User: The target is a putative lipoprotein from Ruminococcus.

Target sequence: MRRRSAAVMSVITAVMMAGCGLRSLTPATQADFGKVLEDGGYGSLEDGYTTDSEDGSTAIVPTKNGWVAGFYVCADSEVAETEFYNECNAAELEDFEDGRNYTIAEKTIGESHFYYIVVDNTCLFMEGSTENEEEMKQFAKELGYDAQ

Starting nanobody, numbered sequentially along the chain: QVQLVESGGGLVQPGGSLRLSCAASGSDISSYNIGWYRQAPGKQRELVAHITSSGSTNYADSVKGRFTISRDNAKNTVYLQMNSLKPEDTAVYYCNELIIFLGRPVPVGPPSGDSWGQGTQVTVSS

Co-folded model of the target and the binder:
Amino acid sequence: MRRRSAAVMSVITAVMMAGCGLRSLTPATQADFGKVLEDGGYGSLEDGYTTDSEDGSTAIVPTKNGWVAGFYVCADSEVAETEFYNECNAAELEDFEDGRNYTIAEKTIGESHFYYIVVDNTCLFMEGSTENEEEMKQFAKELGYDAQ
Amino acid sequence: QVQLVESGGGLVQPGGSLRLSCAASGSDISSYNIGWYRQAPGKQRELVAHITSSGSTNYADSVKGRFTISRDNAKNTVYLQMNSLKPEDTAVYYCNELIIFLGRPVPVGPPSGDSWGQGTQVTVSS
């Protein structure tokens, strides 16, 4: 896995590769996102606010335990990366973990926890309290949107 | 869980004023971000104004300068003062708790769920 900061690229993460190739993730669909929500008992697409247009789709779902999941399917990866970095800048997330087709920004600021990831033309944005951190990471894992 | 009840709607002539109340029970409203929404017949519900727990306010462009949202934590109530009312302000008005997600106000609970109250009708007749 590669890690870098917005201000300074860290070489330490690159050494942890140990000669292995960077991981690729499979982009999910909005339907996949909805299914993971339901299967894990976190909520459903009907609990949320969705849009669908020629340019892409968004889903924003306040989960049952009080954290919020947003899933965006963009027209292409440049749009998704633009959305991802804009939201990272707005939330002051400055440390990034790169794979072959994904970038993760994860941080705790005060009592809030943020987990943002772009995979190809998709973004998953999760925000909650520090008490939600493990559940948010478990959701990312179940969607296949984690580094492990 | 905070439960919210809307009141203060009515029939008013264009140019008139109304004050809506969003009264909380079951919990202290001071901890919550509260939004006022409206829904005209055949339209989607839209956010009109919101106030954060810290007192920051935001308004839809269509109501800026005419509507004021405020909170009175001692009375466990959030108000929407509506001045210079126009026929296009006619709608059922709802209040709800919201969260700020990606810099956007998102209402708690599903669009058709129990978090939404009965609302209060505002009619501005010409």
């Amino acid at each position: 896995m590669r890690r870098r900061s917005a201000a300074v690229m860290s070489v330490i993460t690159a050494v942890m590769m140990a000669g292995c190739g960077l991981r690729s993730l499979t982009p999910a669909t909005q339907a996949d996102f909805g299914k993971v929500l339901e299967d894990g008992g976190y909520g459903s697409l009907e609990d949320g606010y969705t849009t669908d247009s020629e340019d892409g789709s968004t889903a924003i779902v306040p989960t049952k335990n009080g954290w919020v999941a947003g899933f965006y399917v963009c027209a292409d990866s440049e749009v998704a990366e633009t959305e991802f970095y804009n939201e990272c800048n707005a939330a002051e997330l400055e440390d990034f973990e790169d794979g072959r087709n994904y970038t993760i920004a994860e941080k705790t600021i005060g009592e809030s926890h943020f987990y943002y990831i772009v995979v190809d033309n998709t973004c998953l944005f999760m925000e909650g309290s520090t008490e939600n951190e493990e559940e948010m990471k478990q959701f990312a894992k179940e969607l296949g949107y984690d580094a492990q | 869980q905070v439960q919210l009840v809307e009141s203060g709607g009515g029939l008013v002539q264009p140019g008139g004023s109304l004050r809506l109340s969003c009264a909380a029970s079951g919990s202290d409203i001071s901890s919550y971000n509260i939004g006022w929404y409206r829904q005209a017949p055949g339209k989607q519900r839209e956010l009109v104004a919101h106030i954060t727990s810290s007192g920051s306010t935001n308004y839809a462009d269509s109501v800026k300068g005419r509507f004021t949202i405020s909170r009175d934590n001692a009375k466990n109530t959030v108000y929407l003062q509506m001045n210079s009312l126009k026929p296009e302000d006619t709608a059922v008005y709802y209040c709800n708790e919201l969260i700020i997600f990606l810099g956007r106000p998102v209402p708690v609970g599903p669009p058709s769920g129990d978090s939404w109250g009965q609302g209060t009708q505002v009619t501005v007749s010409s």

Advisor: All structures and outcomes here are computed predictions of how the proteins meet, with no laboratory measurement behind them.

User: What does L102V+P107T do in the binder's CDR3 loop?

Advisor: Predicted binding is much weaker. Originally, L102 nestles among the target's Y72, E87, Y116 and F125, with a backbone hydrogen bond to E127, while P107 rests against target Y49. This candidate has no reliable placement, so its contacts cannot be read. A shorter side chain at 102 or the loss of proline's rigidity could be responsible.

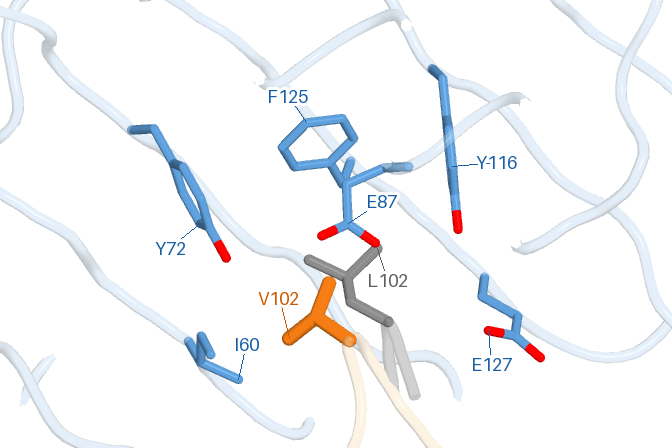
L102V near target Y72, E87, Y116 and F125, with the old side chain gray, the new one orange and target residues blue. Dashes in these pictures mark polar contacts in a single prediction; the text counts only contacts that most of the models share.

User: How about V106M?

Advisor: Predicted binding is about the same, so the start remains the working design. Valine touches target Y49 and I60, whereas methionine keeps only I60. The binder's P107 also leaves Y49, and its P110 leaves target D47. The contacts do not explain why these losses cost so little.

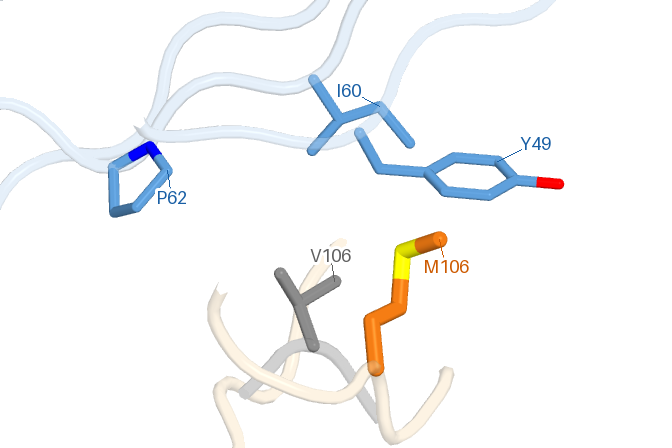
V106M with target Y49, I60 and P62.

User: And L102R on its own?

Advisor: It is predicted to diminish binding and is dropped. Arginine hydrogen-bonds to target Y72 and forms salt bridges with E83 and E87, but gives up leucine's contacts with Y116, F125 and E127. The binder shifts, and its P107 leaves target Y49. Charge pairing apparently cannot make up for leucine's fit among the aromatic rings.

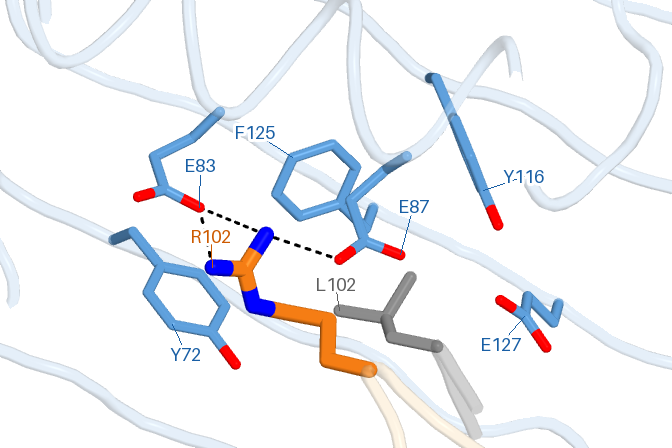
L102R with target Y72, E83, E87, Y116, F125 and E127.

User: What happens with P110A?

Advisor: Predicted binding is essentially unchanged, and the working design keeps proline. Alanine lies against target D47 just as proline does, while binder L102 loses touch with target Y116. In this pose, the proline ring seems to offer no particular advantage.

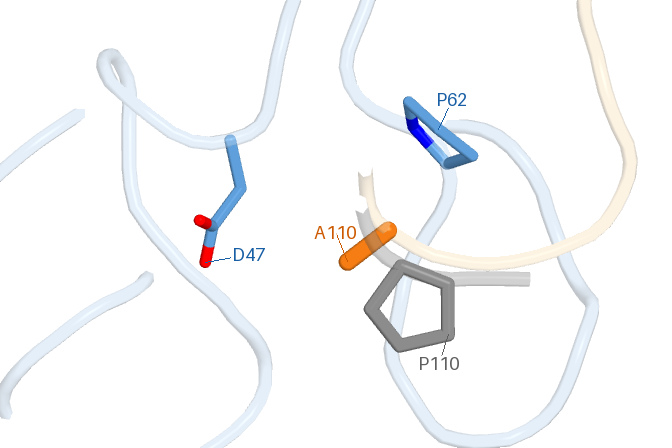
P110A near target D47 and P62, with the old binder laid onto the new pose.

User: What about V108L+G109A?

Advisor: Predicted binding is stronger, and this candidate becomes the working design. V108 only grazes target Y49, while leucine brushes P62, G66 and V68 instead. Alanine preserves glycine's backbone hydrogen bond to target Y49. Such light contacts explain little. Alanine may steady the loop by limiting its flexibility, but neither replacement can be credited separately.

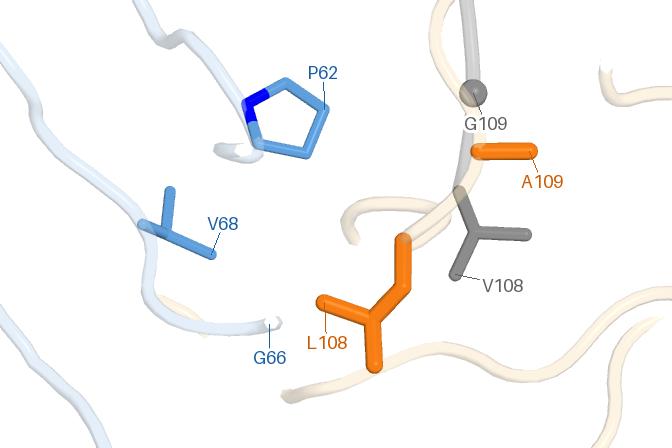
G109A and V108L with target P62, G66 and V68.

User: How does F101Y+P111L compare with that?

Advisor: The pair is predicted to diminish binding sharply and is set aside. F101 lies across the target's strands at I60, V68, G70, F125 and E127. Tyrosine keeps most of that contact and hydrogen-bonds to the backbone of V68, G70 and F125. At 111, proline touches target D47, G48 and Y49, while leucine keeps Y49 and makes a backbone hydrogen bond with D47.

Binder V106 gains target P62, but I99 loses target V68 and A109 loses its bond to Y49. The new bonds may not repay the cost of burying a hydroxyl or loosening the loop.

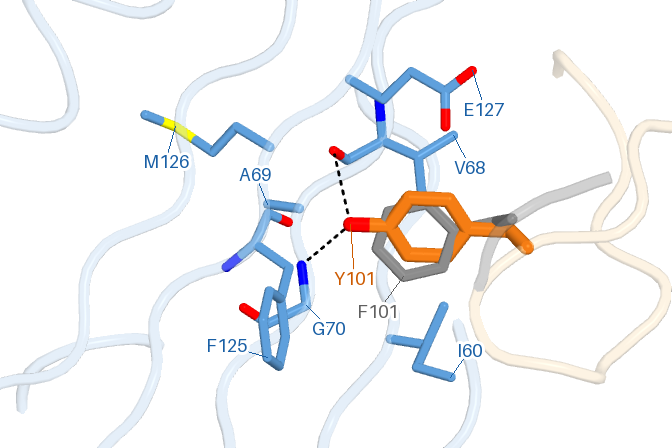
F101Y with target I60, V68, G70, F125 and E127.

User: What is the effect of L102I+P110T?

Advisor: Predicted binding is weaker, so neither is kept. Isoleucine retains leucine's contacts with target Y72, E87 and F125 but misses Y116, and threonine touches D47 as proline does. Binder F101 picks up target A69, while A109 loses its bond to Y49. Both new side chains branch close to the backbone, which may fit poorly at either position.

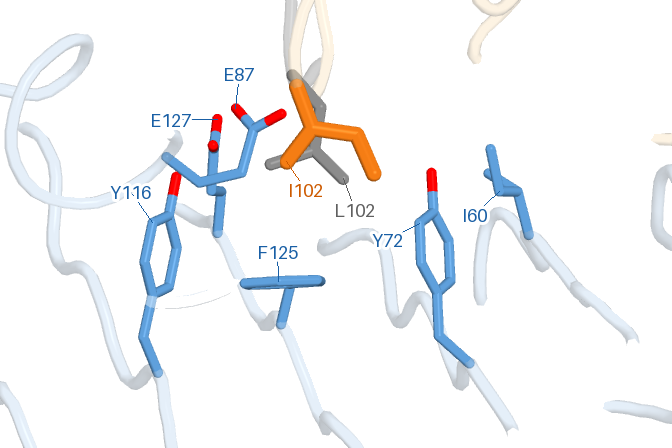
L102I with target Y72, E87, Y116 and F125.

User: And L108R+A109W?

Advisor: Together they are predicted to boost binding, giving a new working design. Where leucine makes only glancing contact, arginine hydrogen-bonds to the backbone of target G66. Tryptophan trades alanine's bond to Y49 for contact with target N65 and G66.

The pose shifts, bringing binder F101 against target A69, R104 against Y49 and P110 against P62. R104 loses a hydrogen bond to target Y72, P107 leaves Y49 and P111 leaves G48. A new grip around the target's N65 loop plausibly outweighs those losses, though each replacement's share is unknown.

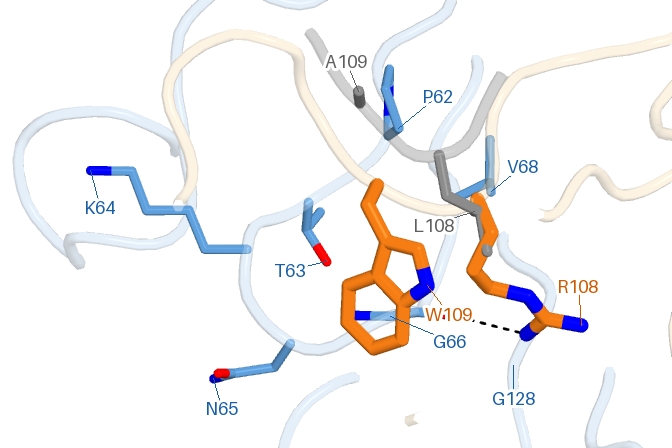
A109W and L108R with target P62, T63, K64, N65, G66 and V68.

User: What does L102E+P110F do from there?

Advisor: It leaves predicted binding far weaker and is discarded. In the working design, L102 touches target I60, Y72, E87 and F125, and P110 sits against D47, P62, T63 and K64. The candidate's pose is too uncertain to interpret. Glutamate might be repelled by target E87, and phenylalanine might be too bulky for proline's place.

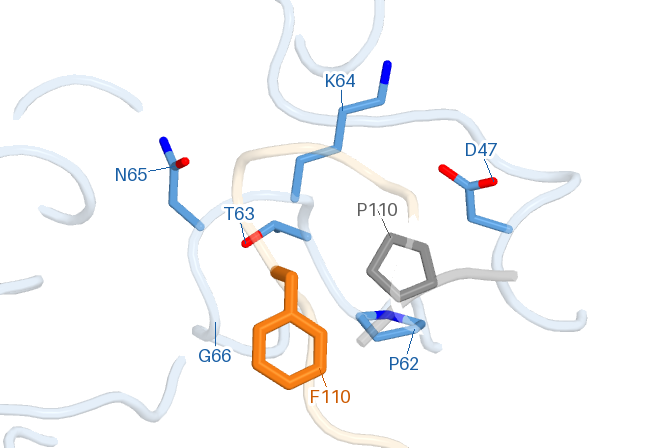
P110F near target D47, P62, T63 and K64, with the variant laid onto the earlier design's pose.

User: What about P110A in the present working design?

Advisor: This time predicted binding is stronger, and A110 is carried forward. Alanine keeps proline's contacts with target D47, T63 and K64 and adds a backbone-to-backbone hydrogen bond with T63. It lets go of target P62, which binder P107 now touches.

Unlike proline, alanine has a backbone NH to donate, and its small size may allow a close approach. The shifted pose probably explains why a previously neutral replacement now helps, since position 110 has come alongside T63.

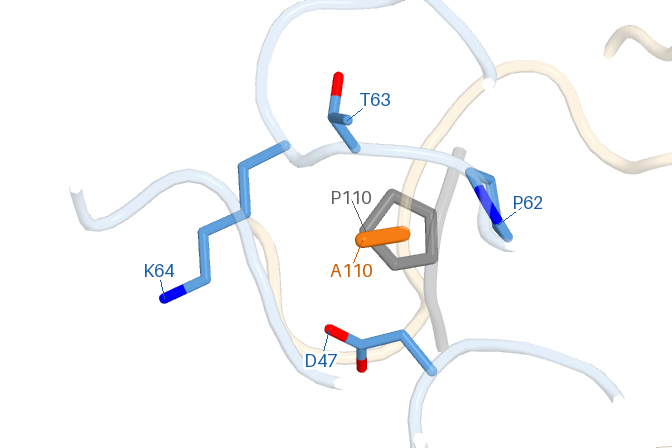
P110A with target D47, P62, T63 and K64.

User: How does I100W+R108H fare?

Advisor: Predicted binding is much weaker, so the working design stands. Neither isoleucine nor tryptophan at 100 makes lasting contact with the target. Histidine loses arginine's hold on target G66 and finds no stable substitute. The binder moves, with its Q44 meeting target E46, but I99 leaves V68 and V106 leaves I60 and P62. Histidine may lack the necessary reach, or tryptophan may reshape CDR3.

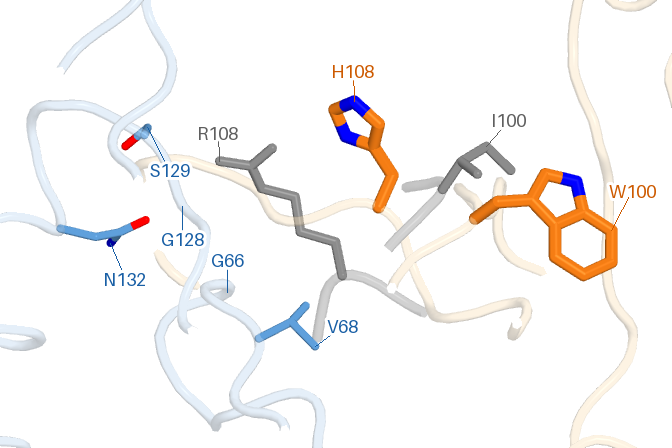
R108H and I100W with target G66, V68, G128, S129 and N132.

User: And L102Y+R108Y?

Advisor: These replacements are predicted to diminish binding greatly, and both are dropped. They remove the leucine beside target I60, Y72, E87 and F125 and the arginine bonded to G66. No dependable pose emerges. A rigid ring could crowd the site at 102 or fail to reproduce arginine's bond at 108.

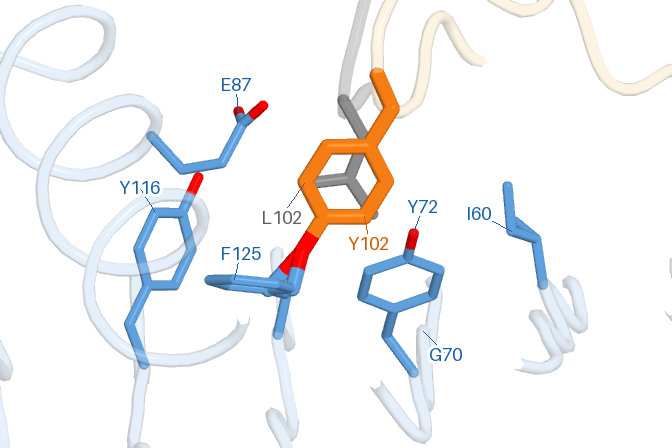
L102Y with target I60, Y72, E87 and F125.

User: What happens with W109E+A110L?

Advisor: Predicted binding is far weaker, and the candidate is not kept. Tryptophan rests against target N65 and G66, whereas glutamate only skims P62, T63, K64 and G66. Leucine keeps alanine's neighbors and adds P62, but lacks the backbone bond with T63. The binder's P111 and S112 also lose target D47, including the serine's hydrogen bonds. Losing the broad ring, adding bulk at 110, or both may unseat this stretch.

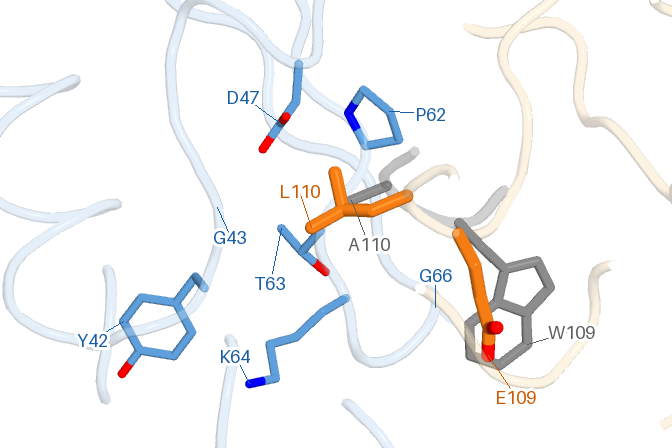
A110L and W109E with target D47, P62, T63, K64 and G66.

User: What about F101H+G113M?

Advisor: The pair is predicted to diminish binding, leaving the working design as it is. Histidine keeps target V68 and F125, reaches Y116 and hydrogen-bonds to E127 and the F125 backbone. However, it gives up phenylalanine's contacts with I60, A69, G70 and M126. G113 brushes target K64, while methionine has no consistent partner.

Binder A110 gains target P62, but S112 loses its bonds to D47. As with tyrosine, a more polar ring may suit this largely nonpolar patch less well, although the replacement at 113 could also be the cause.

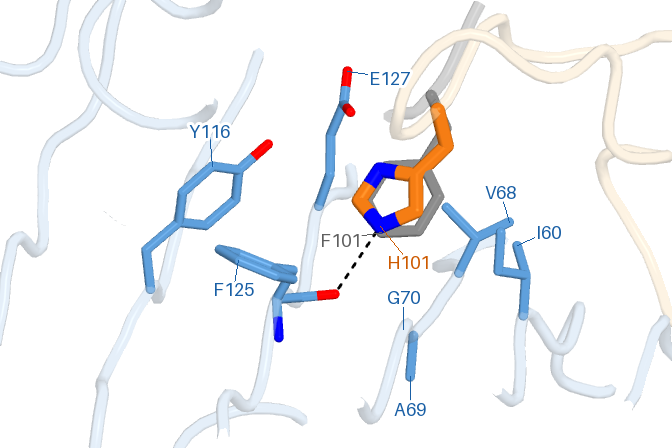
F101H with target I60, V68, A69, G70, Y116, F125 and E127.

User: And W109K+A110P?

Advisor: Predicted binding is weaker, so neither is adopted. Lysine merely grazes target P62, abandoning tryptophan's contacts with N65 and G66. Proline still touches target D47, T63 and K64 but lacks alanine's backbone bond with T63, and binder S112 loses its backbone bond to D47. This agrees with the earlier gain from P110A, though lysine may contribute to the decline.

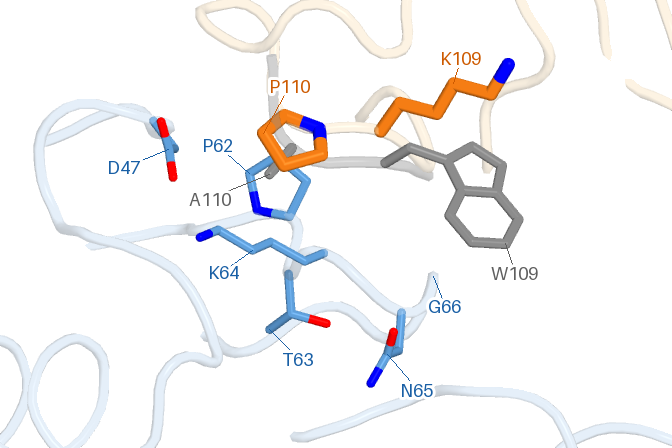
A110P and W109K with target D47, P62, T63, K64, N65 and G66.

User: Which design is best overall?

Advisor: It is the working design, carrying V108R+G109W+P110A relative to the start. Its predicted binding is much stronger than the starting nanobody's, and its interface is modelled with confidence.

Final sequence: QVQLVESGGGLVQPGGSLRLSCAASGSDISSYNIGWYRQAPGKQRELVAHITSSGSTNYADSVKGRFTISRDNAKNTVYLQMNSLKPEDTAVYYCNELIIFLGRPVPRWAPSGDSWGQGTQVTVSS

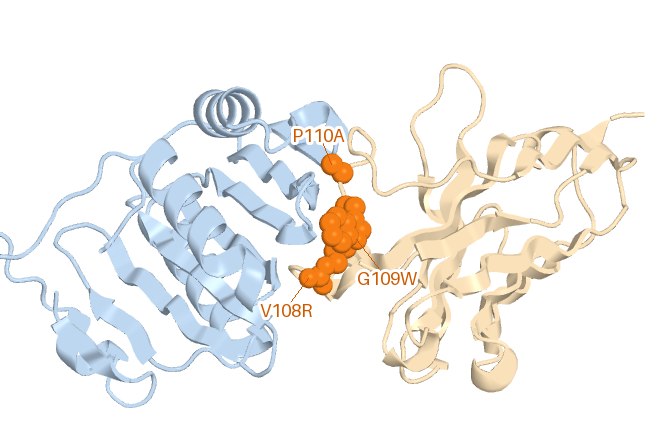
The whole final complex, with the target pale blue, the binder pale orange and side chains that differ from the start as orange spheres.

User: What does this target want from a binder?

Advisor: The predictions favor a CDR3 that lays hydrophobic side chains across the target's strands. Binder F101 covers the patch around target I60, V68 and F125, with L102 beside Y72 and E87. The binder's I99, R104, V106 and P107 add surrounding contact. Every candidate replacing F101 or L102 has weaker predicted binding, though only L102R is isolated.

Further along, the predictions favor a long hydrogen-bond donor such as arginine at 108 for the backbone of target G66, and a broad ring such as tryptophan at 109 against N65 and G66. Both preferences rest on paired replacements. Position 110 appears to need a small residue whose backbone can bond with target T63, while binder P111 and S112 hold target D47.

The predictions argue against polar rings at 101, charge or altered shape at 102, rings at 108, charged residues at 109, and bulk or proline at 110 in this pose. Extra hydrogen bonds or salt bridges appear to be a poor trade when they displace well-fitted nonpolar contacts.